# Antibody Fv design against a fungal cyanovirin-N domain protein

The target is a cyanovirin-N domain-containing protein from Hypocreomycetidae.

Target sequence (residues cited without a prefix): MHFTSITAVVLATLATGTQAWQVTAYNNVGNCKANRQSTYRIISGAGNNEACINFSGGNANTKCTEYLNGGTSNRGCNGGFDVRSMIQEAGNCIVYDSPNCGGRYQDSNGPTNRACASLERYKWGNIKSFKCRGCKNRTPYYEV

Starting Fv (heavy chain H:, light chain L:, each numbered sequentially): VH: EVQLVESGGGLVQPGGSLRLSCAASGFTIEDSTIHWVRQAPGKGLEWVGLIFPSINGPIYDPKFQDRATISADNSKNTAYLQMNSLRAEDTAVYYCARDLIHFLAYWGQGTLVTVSS VL: DIQMTQSPSSLSASVGDRVTITCRASRDIDDWLNWYQQKPGKAPKVLIYYADDLEEGVPSRFSGSGSGTDYTLTISSLQPEDFATYYCLQDYDYRLTFGQGTKVEIK

Predicted structure:
């Protein structure tokens, strides 16, 4: 059996490690429904990496890839990036309207794994930072 | 040119195991989401699961979760589906597909797995 | 899980006919609905995503509509190359589910 997060010494049965997290952050759509003009970033980290993540380029101990033109090409994450909406693909995340996980926030968890977080509906503007933690598999339909 | 090529199909005994490969070219799977979909002869499409290769994070349809393993080797640009405890009803063409902006944009040609004595 | 029910399971139509295929979700899926075409012996090919967005290279005679639980694929003027089976797919959550398919036969 393979594992995707930090784990205990022996892993053959009940793994107690936390799964890595992954998010998709969209620059030009507030509803997470990207289009062929969208630029988006896929950002991931270890399940125990709960550090605050800004959109100002690389963040230590994370992987980031920026996709262009709706995913047809990609590059490294360089410089600032406006984020109108974000999906947690794996893990449990909180989004913030200010850098450094400051200001007002929204829990990005919804009733499904694919809840789209957007601060625009509150008139709070773009998502400026977020933090995540990994989840254990708890239900057959989504992870938290 | 984006391309996905499945391999590893063939004849397998009931109770046996298989390991299918999905070799990708024209894109880097590590930054993608790869799905496995199967189709029994004369039947409809059935989603098996997916992987986020960047985090080696699979998600399964619950009906396969106890006997399927989806994984990726990013250095080989390849995703895998391992299935154990095979039964006759697992006879199907197995496809891998690349998710692009939340739809299955690119599909491989499929590989046939036949489970029979 | 989210169940997808397609209607009809099969149909027969003439070239030039307007064809309508429906897909009903067991819950609101907020337009996270895709349509796929599959010809015999081939892999599926995406036609429509987000309920009504046409994929590049897909002929404009294909269109999608609907919202909530009820979605429709329309072929405005059926062509001989449209003989295929059509599937809807919900992508609302990570347990993706296909409809059972609709086989379109050209008379």

All structures and outcomes here are model predictions, and experiments might show something different.

## The binding loops around K33 and R114

Trial 1 combines H:S32→M, H:S54→K, H:H102→D and L:D30→W, and greatly underperforms the starting design in silico. Originally, H:S32 grazes Y67, H:S54 hydrogen-bonds to S44, H:H102 in CDR-H3 bonds to Y26 and R114, and L:D30 forms a salt bridge with K33. The variant has no reliable pose, so the damage cannot be traced.

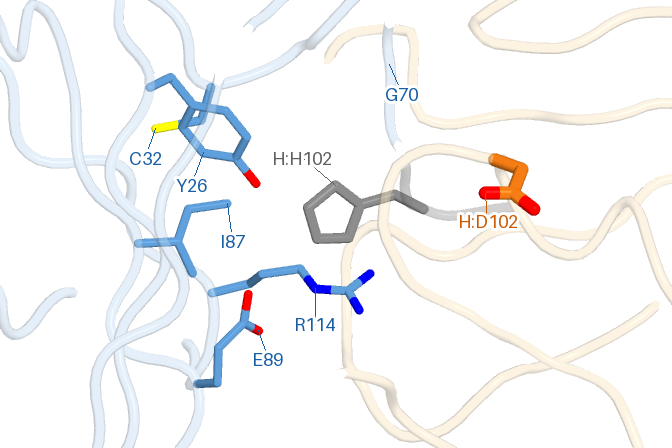
H:H102→D overlaid on the earlier pose near Y26, I87 and R114, with the old side chain gray, the new one orange and target residues blue. In every panel, a dashed line is a polar contact in that particular model; a bond that most other predictions lack is treated as absent in the text.

With H:E30→L, L:D30→E, L:W32→Y and L:Y94→K in trial 2, predicted binding is much weaker. H:E30 originally rests against K63, L:D30 and L:W32 hold K33, and L:Y94 hydrogen-bonds to E89 and R114. A lysine near R114 might be repelled, but the complex is too uncertain to confirm this.

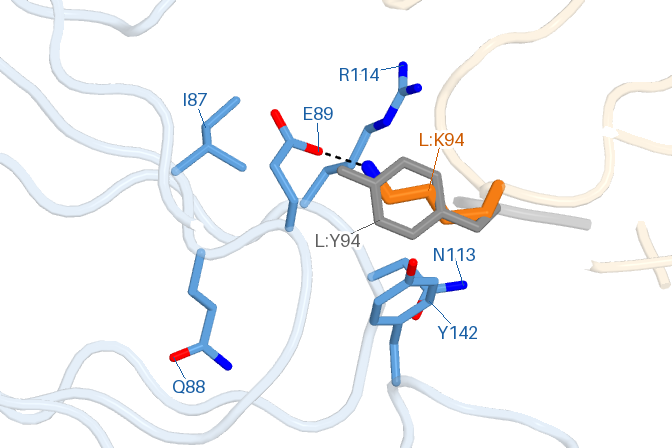
L:Y94→K beside E89, N113 and R114.

Trial 3, L:D91→S in CDR-L3, is predicted to impair binding. Aspartate gives R114 a salt bridge and a backbone hydrogen bond, whereas serine hardly reaches it. Losing both probably outweighs small gains elsewhere, so the starting design remains the running best.

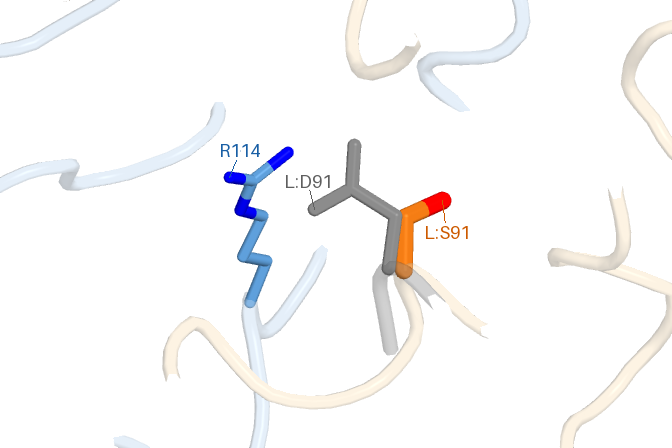
L:D91→S beside R114.

## CDR-H2, CDR-H3 and their neighbours

H:P58→K, in trial 4, leaves predicted binding about the same and is not kept. This CDR-H2 proline has no stable contact, and lysine only brushes Y141, Y142 and E143, apparently too loosely to matter.

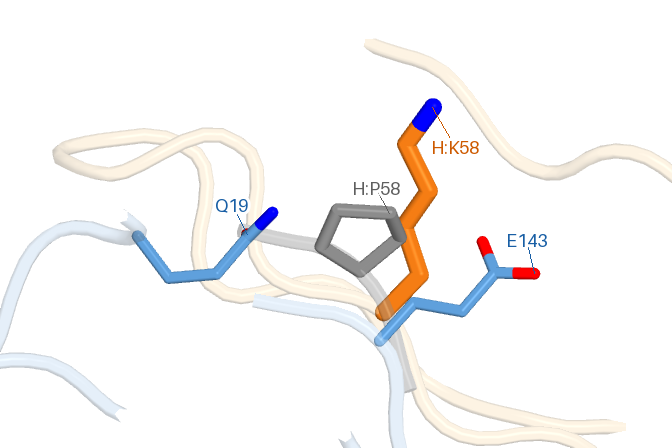
H:P58→K near Q19 and E143.

Trial 5 pairs H:P53→T with H:I101→R, and the modelled interface improves. Neither residue at H:53 makes steady contact. In CDR-H3, isoleucine packs against A34, N35, Y40 and G70; arginine still packs against A34 and G70 and also hydrogen-bonds to their backbones, despite the like charge of nearby R36. Those bonds are a plausible cause, though the substitutions are not tested apart. Elsewhere, H:H102 gains a bond to E89 and L:E56 a salt bridge with R36. Both substitutions enter the running best.

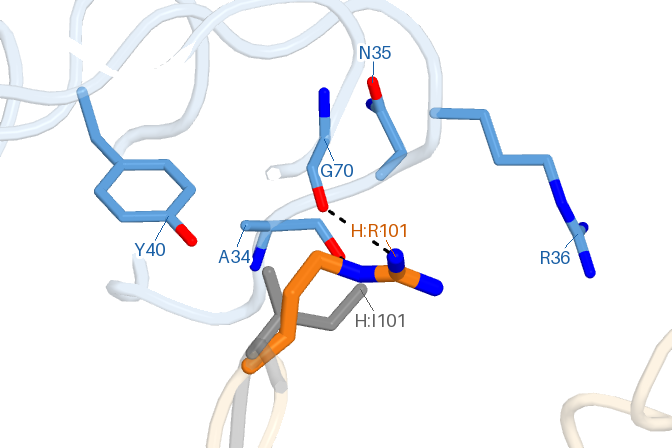
H:I101→R among A34, N35, R36, Y40 and G70.

In trial 6, H:S54→T with L:E56→S underperforms badly in silico. Threonine loses the light contact of H:S54 with Q22, S44 and K63, while serine in CDR-L2 gives up the R36 salt bridge. The pose shifts and H:F52 leaves Q22 and E89. Either substitution could be responsible.

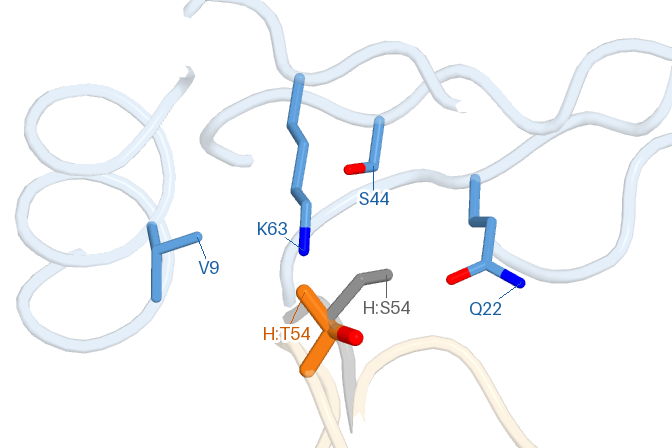
H:S54→T near Q22, S44 and K63.

The modelled interface deteriorates sharply in trial 7, which brings H:D31→E, H:F52→L, H:S54→D and L:D91→N. Glutamate preserves the K63 salt bridge and the new aspartate bonds to Q22. However, leucine sits against R138 instead of Q22 and E89, and neutral asparagine keeps only the backbone bond to R114. The binder also moves, costing H:R101 its bond to G70.

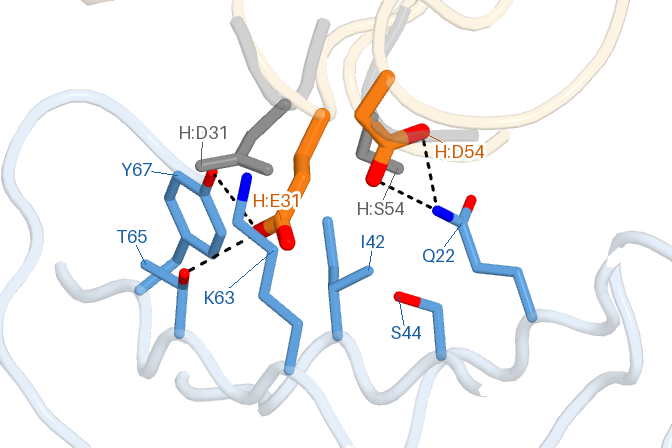
H:D31→E and H:S54→D near Q22, S44, K63, T65 and Y67.

Trial 8 makes H:I59→P and L:W32→F, and predicted binding is far weaker. H:I59 had packed against P140, and L:W32 in CDR-L1 against C32, K33, I87 and R114. A smaller ring may cover that patch poorly, or proline may distort CDR-H2; with no dependable pose, both remain guesses.

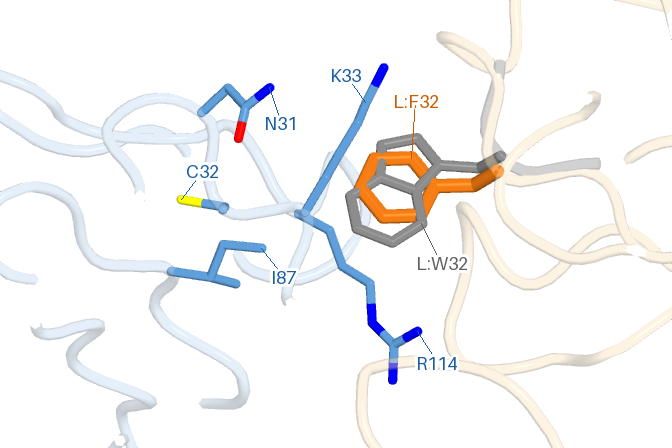
L:W32→F beside C32, K33, I87 and R114.

## The R36 edge and the T65 strand

Trial 9, L:Y49→F in the framework, performs on a par with the running best in silico and is not adopted. Tyrosine only skims R36, and phenylalanine has no stable contact. The salt bridge from L:E55 to R36 also disappears, suggesting that it contributes little.

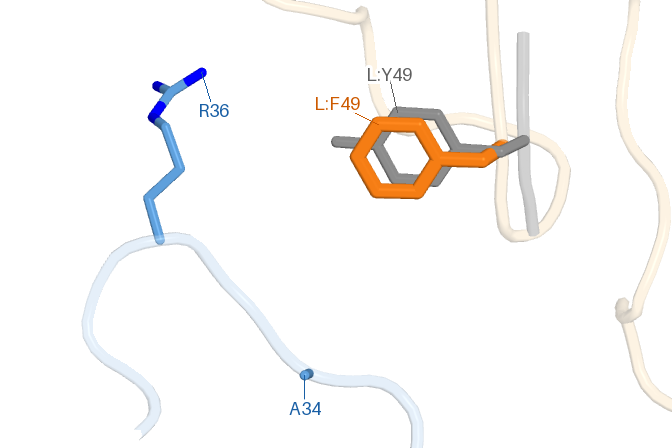
L:Y49→F near A34 and R36.

H:D31→P in CDR-H1, trial 10, outperforms the running best in silico and replaces it. Aspartate had a salt bridge with K63 and a hydrogen bond to T65. Proline gives up both, packs against T65 and Y67, and retains the backbone bond to Y67. Elsewhere, H:S54 gains a backbone bond to K63 and L:D93 bonds to N113, while bonds from H:H102 to Y26 and L:D91 to R114 are lost. A compact, uncharged residue seems to suit this strand.

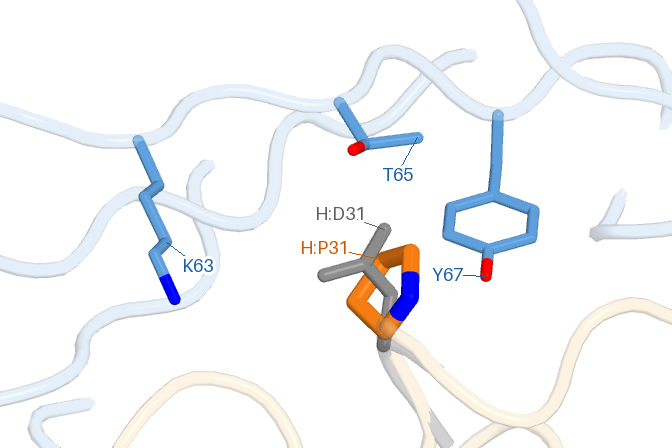
H:D31→P beside K63, T65 and Y67.

Trial 11 joins H:S54→D with H:I55→A and is predicted to impair binding severely. In the running best, these residues bond to K63 and pack against A20 and W21, respectively. Alanine would offer less hydrophobic surface, but the model finds no trustworthy pose to check this against.

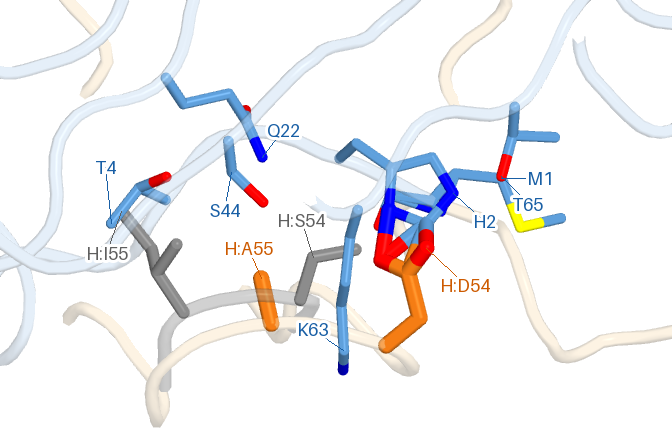
H:I55→A and H:S54→D near Q22, S44 and K63.

With H:P31→S in trial 12, predicted binding is essentially unchanged, and proline stays. Serine trades packing against Y67 for a hydrogen bond to T65, keeping the T65 packing and the backbone bond to Y67. Small size and neutrality may therefore matter more than proline's rigidity.

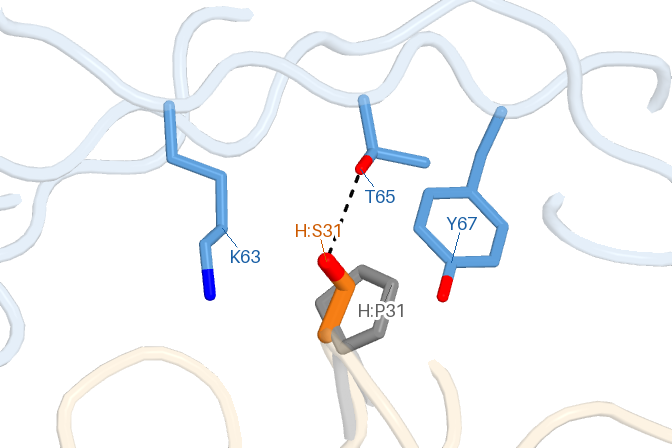
H:P31→S beside K63, T65 and Y67.

## The A34 loop and the E89–R114 patch

Trial 13 is H:R101→K, and the modelled interface deteriorates greatly. Lysine still lies against A34 and G70 but loses both backbone hydrogen bonds and the Y40 packing. Since the charge is unchanged, arginine's advantage probably lies in its broad guanidinium group, which can donate several hydrogen bonds at once.

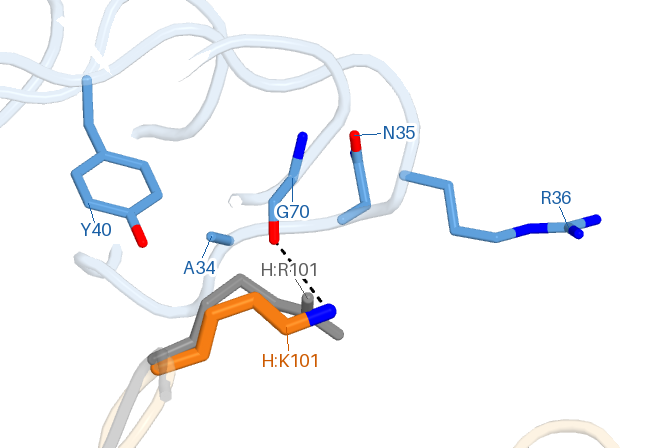
H:R101→K among A34, Y40 and G70.

Trial 14 introduces H:I59→K, L:Y50→I, L:D93→N and L:Y94→A, and underperforms by a wide margin in silico. Lysine finds Y142, but isoleucine, while still touching K33, lacks the tyrosine's bond to the A34 backbone. In CDR-L3, asparagine leaves T112 and N113 for Y141, and alanine loses the E89 backbone bond and most packing. The losses may add up, though none is isolated.

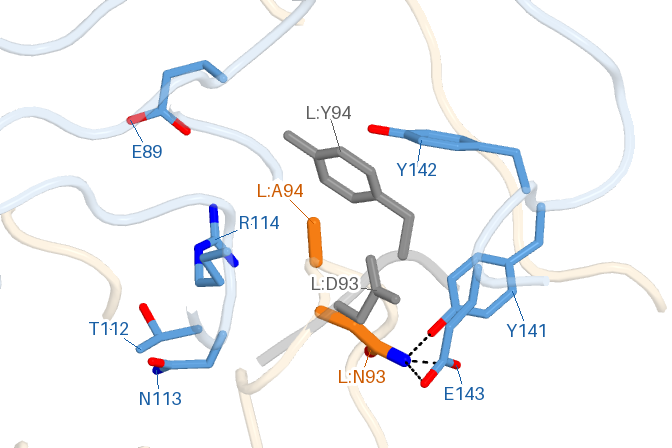
L:Y94→A and L:D93→N near E89, T112, N113, R114 and Y141.

Predicted binding is much weaker in trial 15, with H:F52→E, L:D30→T, L:D91→F and L:R95→Y. Glutamate abandons the ring's packing against Q22, E89 and A90, perhaps repelled by E89. The salt bridges to K33 and R114 vanish, and the tyrosine merely grazes P140. In the shifted pose, H:R101 loses its bonds to A34 and G70.

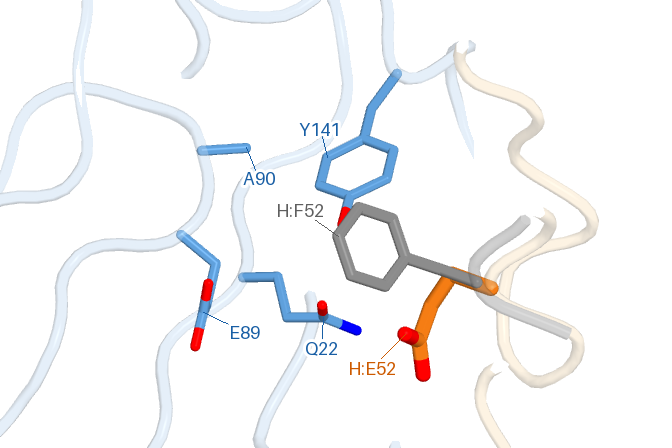
H:F52→E near Q22, E89 and A90.

Trial 16, comprising H:F52→E, H:I55→V, H:L100→S and L:Y50→Q, is predicted to impair binding heavily. The substitutions shrink or remove nonpolar surfaces that meet E89, W21, G71 and K33, respectively. No convincing pose emerges, so their individual effects are unknown.

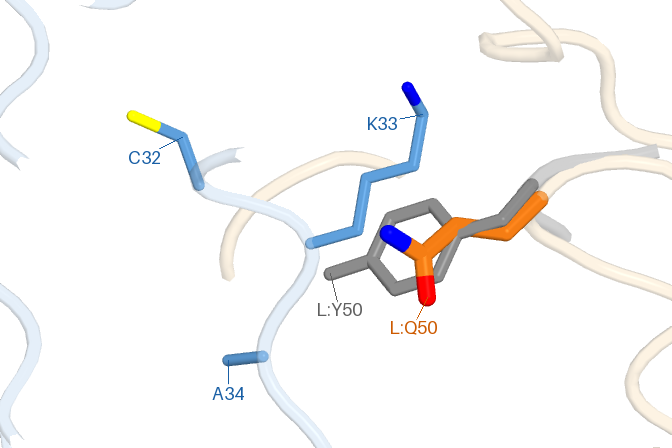
L:Y50→Q overlaid on the earlier pose near C32, K33 and A34.

In trial 17, H:T28→S, H:G57→A, L:D91→S and L:Y94→T together are predicted to improve binding, and all are kept. Neither new heavy-chain residue makes steady contact. L:S91 exchanges the R114 salt bridge for a backbone hydrogen bond, which it lacked in trial 3. L:T94 loses the tyrosine's E89 bond and packing, only brushing T112, R114 and Y142. Meanwhile, H:H102 regains Y26 and H:R101 packs against N35, but H:P31 and L:D93 lose hydrogen bonds. These contacts do not clearly explain the gain, although the effect of L:D91→S appears to depend on its surroundings.

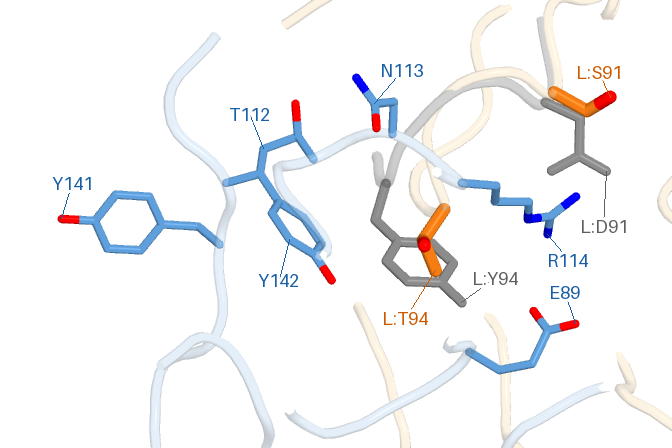
L:Y94→T and L:D91→S near E89, T112, N113 and R114.

## What the target wants from a binder

The best design overall comes from trial 17 and carries H:T28→S, H:D31→P, H:P53→T, H:G57→A, H:I101→R, L:D91→S and L:Y94→T. It far outperforms the start in silico, with a confidently modelled interface.

Final sequence: VH: EVQLVESGGGLVQPGGSLRLSCAASGFSIEPSTIHWVRQAPGKGLEWVGLIFTSINAPIYDPKFQDRATISADNSKNTAYLQMNSLRAEDTAVYYCARDLRHFLAYWGQGTLVTVSS VL: DIQMTQSPSSLSASVGDRVTITCRASRDIDDWLNWYQQKPGKAPKVLIYYADDLEEGVPSRFSGSGSGTDYTLTISSLQPEDFATYYCLQSYDTRLTFGQGTKVEIK

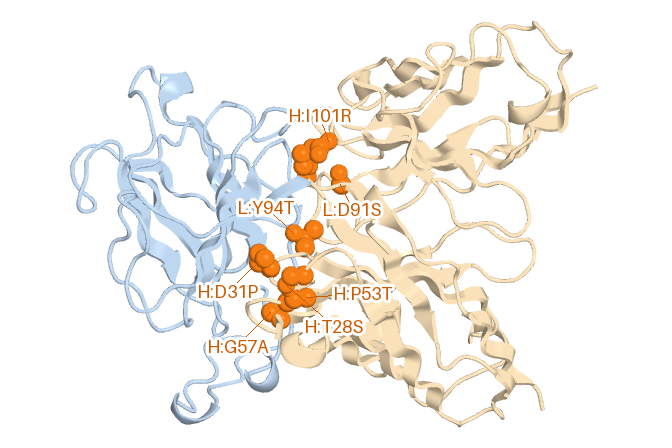
The final complex, with the target pale blue, the binder pale orange and side chains that differ from the start as orange spheres.

The predictions favor arginine at H:101, bonding to the backbones of A34 and G70, and a small neutral residue such as proline or serine at H:31, against T65. These have the clearest support from single substitutions. At L:91, they favor keeping a hold on R114, through aspartate or, in the final setting, a serine's backbone bond.

They also favor retaining aromatic H:F52 against Q22, E89 and A90, hydrophobic H:I55 against A20 and W21, and small H:S54 near K63. H:H102 bridges Y26 and E89, while acidic L:D30 and aromatic L:W32 and L:Y50 surround K33. These positions change only in combinations, so their individual importance is less certain.

The changes to avoid are lysine at H:101, loss of the R114 contact at L:91, and combinations that strip out several packing residues or salt bridges at once. Peripheral changes at H:58 and L:49 make little predicted difference.